Interviewer: The target is an Inhibitor I9 domain-containing protein from Agaricomycetes: MSDGAGSGTVAVAEYIVVFKEHATQEQVDRYAQDVSANGGHIEQRFGSLLNGFSATIPESYLTQLQGENLIDYIEPDQIVTTQ

The starting nanobody, numbered sequentially along its chain, is: EVQLVESGGGVVQPGGSLRLSCAASGFTIRRNAMYWYRQAAGIERELIASINVLGRIYYVKSVKGRFTISRDNSENTMYLQMNSLRAEDTGLYYCAKPQGPIIVRGDGPTPDQLYWGQGTLVTVSS

Designer: All the structures and binding effects here are computed, and would need experiments to confirm them.

Interviewer: What does I103->D do in the binder's CDR3?

Designer: I103 rests against the target's L62, Q66 and I74. With aspartate, predicted binding is far weaker than for the starting design, which remains our reference. No reliable bound arrangement emerges, probably because burying a charge in this largely nonpolar patch is costly.

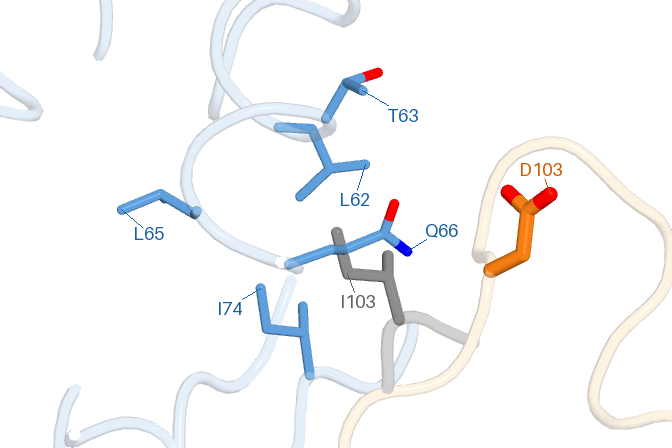
I103->D near target L62, Q66 and I74, with the old side chain gray, the new one orange and target residues blue. The close-ups each come from a single predicted structure, whose polar contacts are dashed; only those that persist from model to model count as bonds in the text.

Interviewer: And R31->K in CDR1?

Designer: R31 forms a salt bridge with target E21, hydrogen bonds to the F19 backbone, and bonds to Y73 through its own backbone. Predicted binding is about unchanged, so the reference stays. Lysine only grazes target L50 and Y73, suggesting that arginine's polar contacts bring little net benefit.

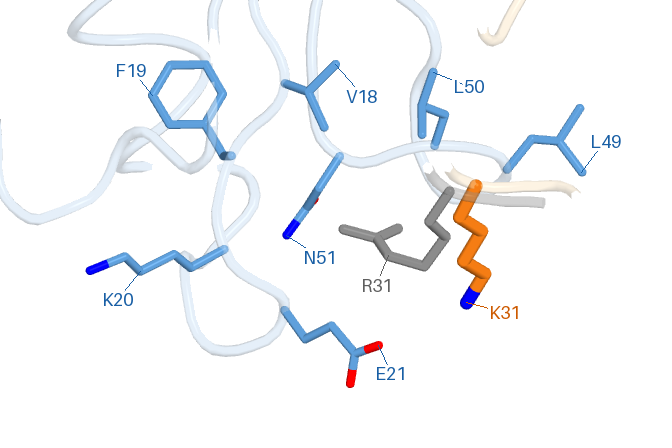
R31->K beside target F19, E21 and L50.

Interviewer: What about its neighbor, with N32->H?

Designer: N32 makes only faint contact with target Y73. The variant scores level with the reference and is not kept. Histidine lies more fully against Y73, but that contact brings no evident gain.

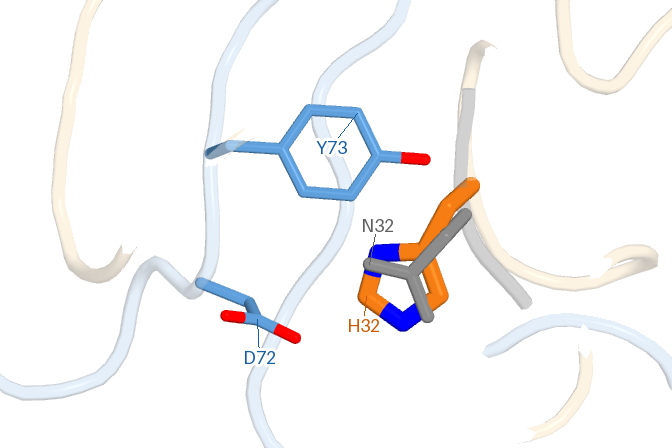
N32->H with target D72 and Y73.

Interviewer: How does P98->L + I102->V fare in CDR3?

Designer: P98 sits against target Y73, while I102 shares a backbone hydrogen bond with target I74. Predicted binding is improved, and this becomes the reference. Both contacts persist, although binder A33 loses its backbone bond to Y73. Leucine may cover the aromatic ring better, or valine may favor an extended backbone, but their contributions cannot be separated.

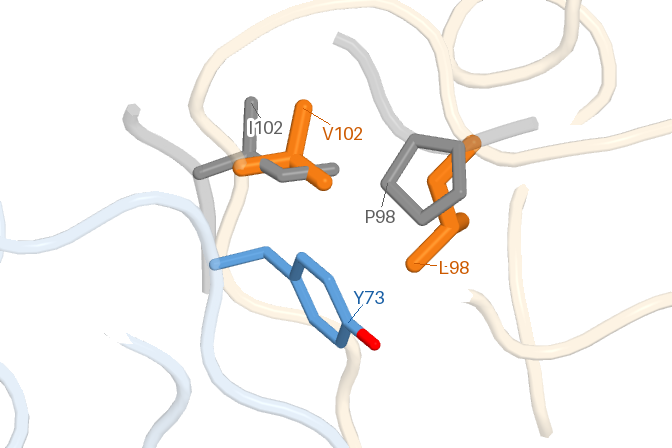
P98->L + I102->V with target Y73.

Interviewer: On that background, what happens with N52->R in CDR2?

Designer: N52 hydrogen bonds to the backbone of target D77. Arginine scores far below the reference, with no dependable model of the complex. A short polar side chain probably fits a space here that cannot accommodate a long, charged one.

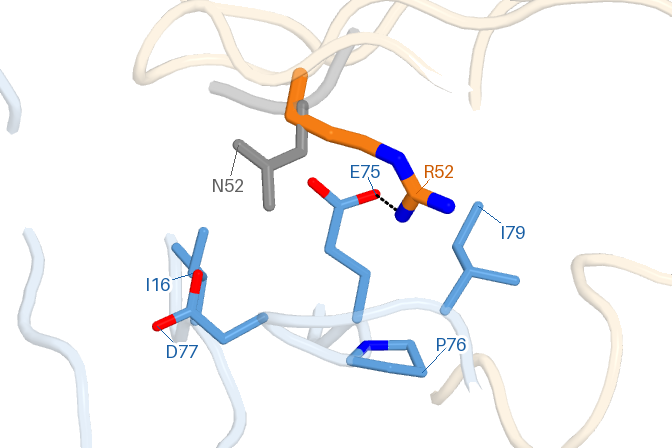
N52->R among target E75, P76, D77 and I79.

Interviewer: Back in CDR3, what about I103->V?

Designer: Isoleucine contacts target L62, Q66 and I74. Predicted binding is essentially unchanged, and the reference keeps I103. Valine reaches the same residues, so the patch appears to accept a slightly smaller side chain if it stays hydrophobic.

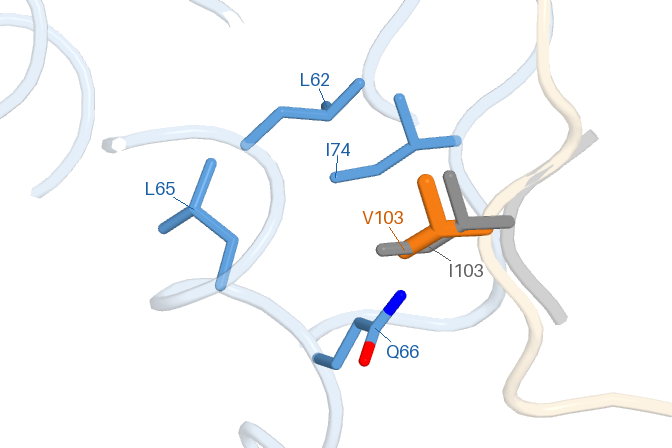
I103->V beside target L62, L65, Q66 and I74.

Interviewer: What does L98->W do?

Designer: Binder L98 leans on target Y73. With tryptophan, predicted binding is weaker. The Y73 contact survives, but backbone hydrogen bonds from binder V53 to target E75 and from binder G106 to target V80 disappear. The rigid ring may nudge the binder out of alignment.

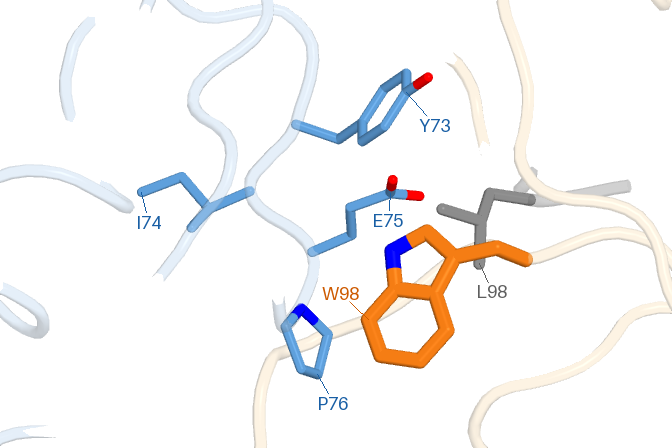
L98->W with target Y73, I74, E75 and P76.

Interviewer: And L98->P + G108->F, both in CDR3?

Designer: L98 meets target Y73, and G108 just brushes target I79. The pair scores far below the reference, and its placement on the target is uncertain. Proline at 98 is compatible with the starting complex, which casts suspicion on replacing a tiny, flexible glycine with phenylalanine, though that mutation is not examined alone.

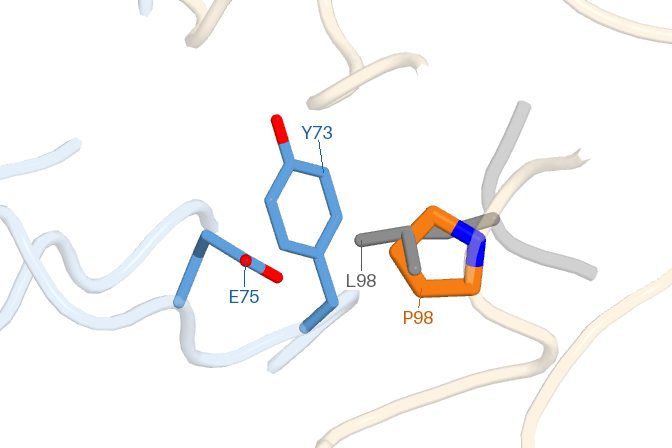
L98->P with target Y73 and E75.

Interviewer: What about G106->P in the same loop?

Designer: G106 makes a backbone-to-backbone hydrogen bond with target V80. Predicted binding is stronger with proline, which joins the reference. It retains that bond and adds packing against target Y15 and P76. The extra nonpolar contact probably helps, and the ring may also steady the loop in its bound shape.

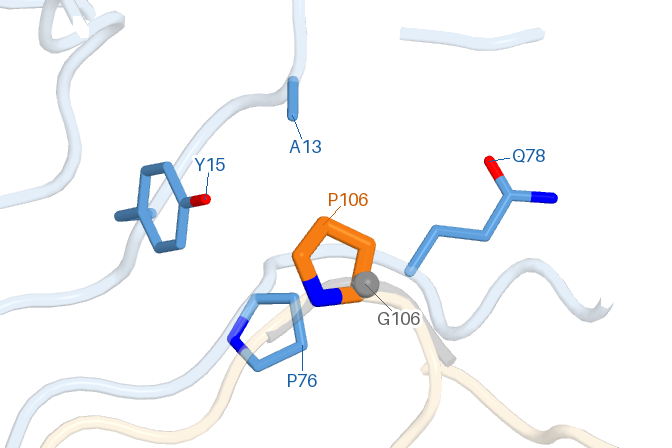
G106->P near target A13, Y15, P76 and Q78.

Interviewer: What happens on either side of it, with V104->Y + D107->L?

Designer: V104 pairs its backbone with target I74 and nestles against E75 and P76, while D107 skims target I79 and V80. Predicted binding is greatly reduced, and there is no trustworthy structure to inspect. Tyrosine might crowd the backbone pairing, but either mutation could be responsible.

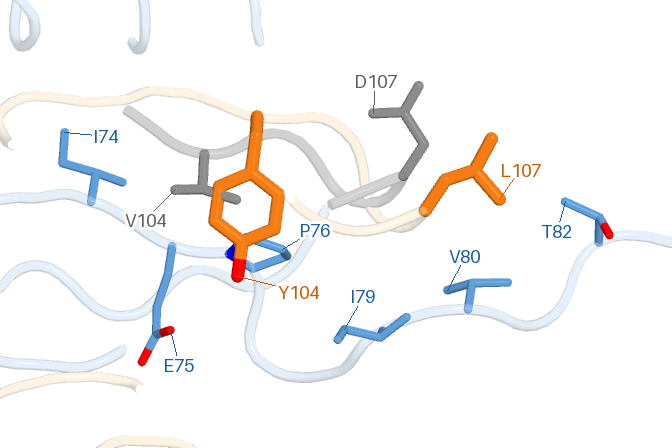
V104->Y + D107->L with target I74, E75, P76, I79 and V80.

Interviewer: How about R31->Q + I103->Q?

Designer: In this reference, R31 bonds through its backbone to target Y73, and I103 touches target L62, Q66 and I74. The variant scores far below it. Q31 keeps the backbone bond, but Q103 retains only L62 and Q66, and binder P106 loses contact with target P76. Given the single mutations at these positions, polarity at 103 is the likelier cause, although the pair does not establish that.

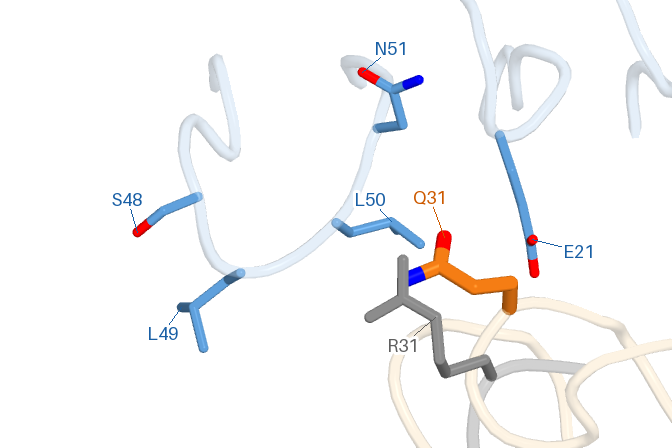
R31->Q near target E21, L49, L50 and N51.

Interviewer: In CDR2, what does R56->Q do?

Designer: R56 lies along target D77 and Q78, forming a salt bridge with D77. Predicted binding is much weaker. Glutamine hardly reaches target I16 and D77, and binder P106 again comes away from target P76. The likely problem is giving up the hold on D77 with nothing to replace it.

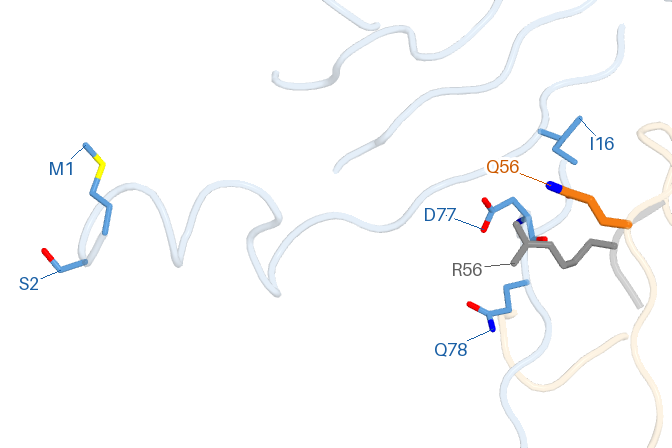
R56->Q with target I16, D77 and Q78.

Interviewer: And Y35->I in CDR1?

Designer: Y35 has only glancing contact with target E75 and I79. Isoleucine scores below the reference and makes no consistent contact with the target. Such light contacts do not really explain the drop; tyrosine may help support the binder's own loops.

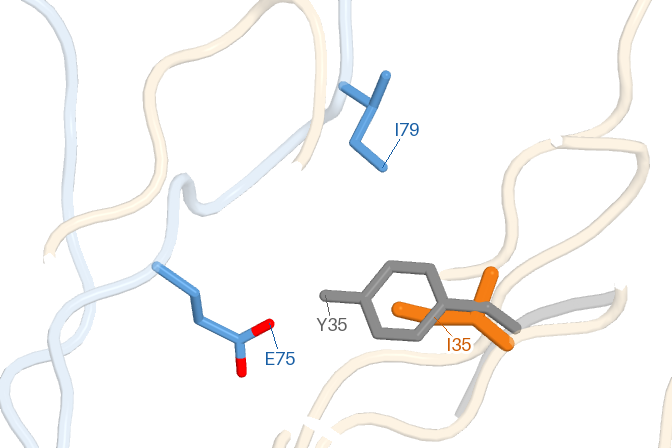
Y35->I with target E75 and I79.

Interviewer: What comes of P101->G in CDR3?

Designer: P101 sits just within reach of target I71 and D72. Glycine scores above the reference and is carried forward. Its backbone hydrogen bonds to target Q66 and to the backbone of D72. Unlike proline, glycine has a backbone NH and considerable freedom to turn, which probably lets the loop extend its pairing along the target strand.

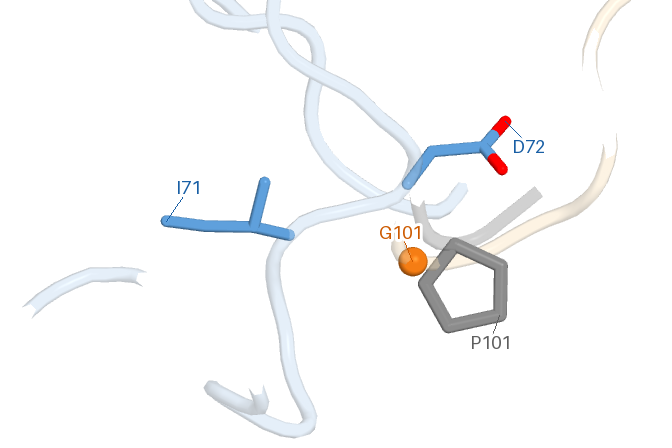
P101->G beside target I71 and D72.

Interviewer: How does Y58->N in CDR2 compare with that reference?

Designer: Y58 covers target I79 and T81 and hydrogen bonds to T81. Predicted binding is about the same, so tyrosine stays. Asparagine scarcely contacts either residue, while binder K61 gains a contact with target Q83. That may compensate, or the tyrosine may simply contribute little.

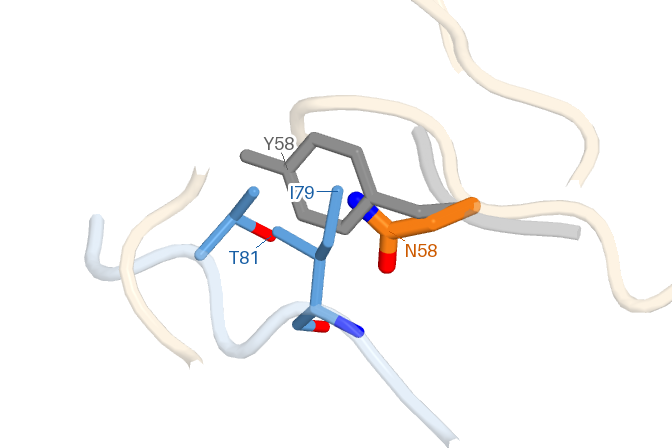
Y58->N with target I79 and T81.

Interviewer: What about A33->N + D107->M, spanning CDR1 and CDR3?

Designer: A33 lightly touches target Y73 and E75, as D107 does I79 and V80. Predicted binding is sharply reduced. N33 hydrogen bonds to target Y73 and E75 and presses on Y73, M107 meets target T82, and binder L47 reaches target I79. However, binder V53 loses both its packing against target I16 and its backbone bond to E75. The new contacts seem to displace more valuable ones, though neither mutation can be singled out.

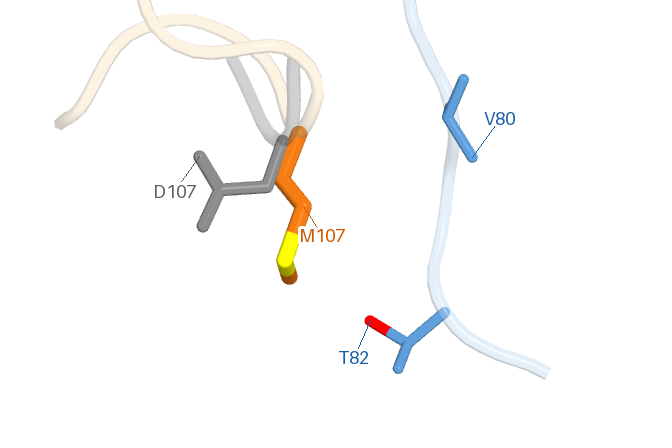
D107->M near target V80 and T82.

Interviewer: And L54->V in CDR2?

Designer: L54 rests on target I16 and F46. The variant scores on a par with the reference, which keeps leucine. Valine preserves both contacts, so either aliphatic side chain seems adequate for this hydrophobic surface.

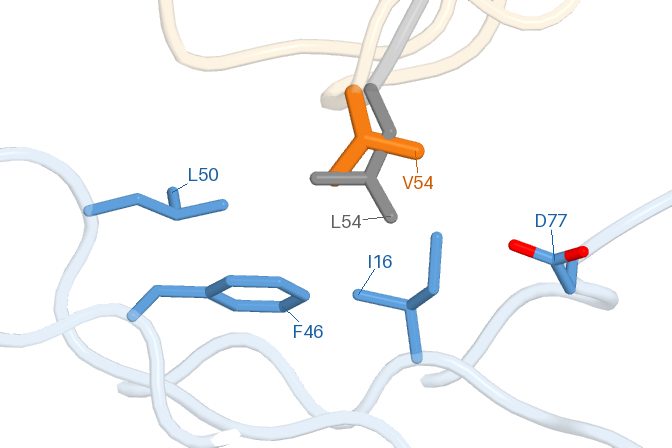
L54->V among target I16, F46, L50 and D77.

Interviewer: What does L98->Y do in CDR3?

Designer: Leucine still lies against target Y73. With tyrosine, predicted binding is far weaker. The new ring also touches Y73, so the contacts leave the loss unexplained. Together with the tryptophan result, it suggests that large aromatic side chains fit poorly here.

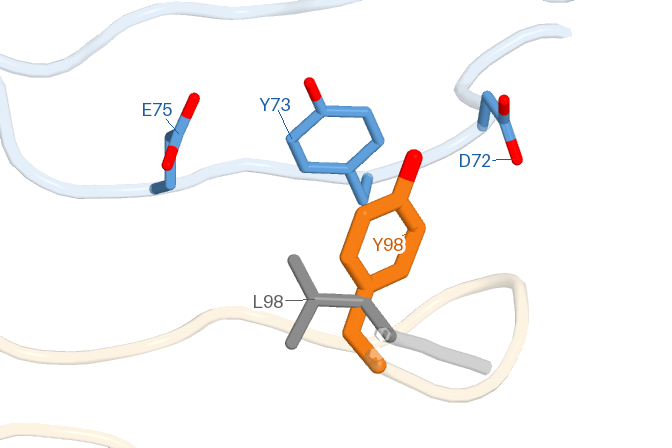
L98->Y with target D72, Y73 and E75.

Interviewer: How does R56->N fare in CDR2?

Designer: R56 contacts target D77 and forms a salt bridge with it. Predicted binding is roughly unchanged, and arginine stays. Asparagine hydrogen bonds to both the side chain and the backbone of D77. Positive charge therefore looks dispensable if D77 is still engaged, which asparagine manages and the longer glutamine does not.

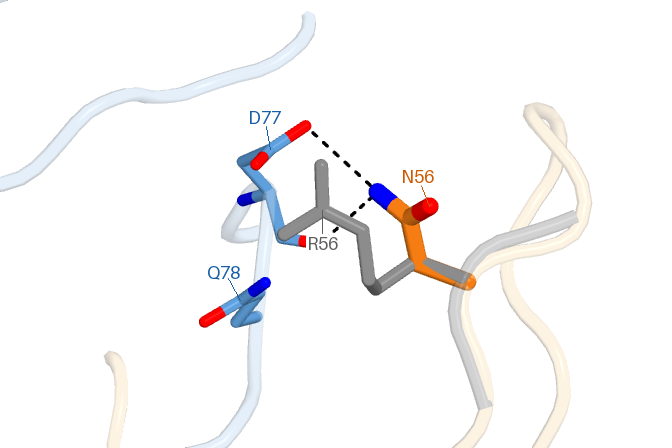
R56->N beside target D77 and Q78.

Interviewer: Which design ranks highest overall?

Designer: The one carrying P98->L + P101->G + I102->V + G106->P. Its predicted binding is far stronger than the starting design's, and its interface is modelled with confidence.

Its sequence is: EVQLVESGGGVVQPGGSLRLSCAASGFTIRRNAMYWYRQAAGIERELIASINVLGRIYYVKSVKGRFTISRDNSENTMYLQMNSLRAEDTGLYYCAKLQGGVIVRPDGPTPDQLYWGQGTLVTVSS

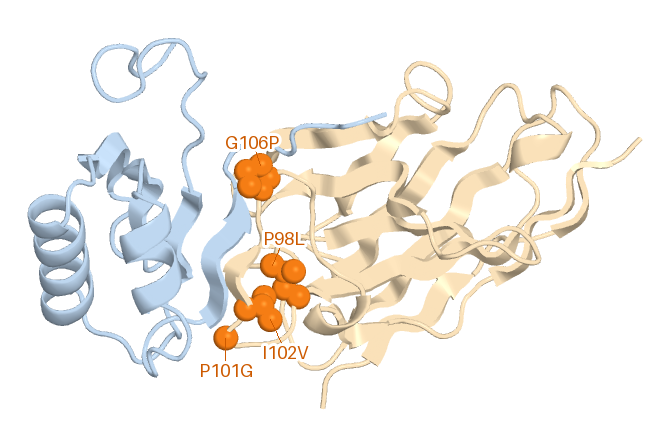
The final complex, with the target pale blue, the binder pale orange and side chains that differ from the start as orange spheres.

Interviewer: So what does this target want from a binder?

Designer: The predictions favor a CDR3 whose backbone pairs with the target: G101 with target D72, V102 and V104 with I74, and P106 with V80. Glycine suits 101, where it allows additional backbone bonds, while proline suits 106, where its ring meets target Y15 and P76. Binder position 103 calls for a branched hydrophobic residue, isoleucine or valine, against target L62, Q66 and I74. At 98, leucine against target Y73 is preferred over tryptophan or tyrosine.

In CDR2, they favor compact asparagine at 52 and either arginine or asparagine at 56, all engaging target D77. Alongside, binder V53 covers target I16 and L50, and leucine or valine at 54 covers I16 and F46. Binder Y35 is worth retaining, whereas positions 31, 32 and 58 each tolerate a substitution.

They argue against aspartate, and probably other polar residues, at binder position 103, as well as arginine at 52 and glutamine at 56. Bulky rings at 104 and 108 are suspect too, though only from paired mutations. Added contacts are best avoided when they cost the modelled backbone bonds and hydrophobic packing already in place.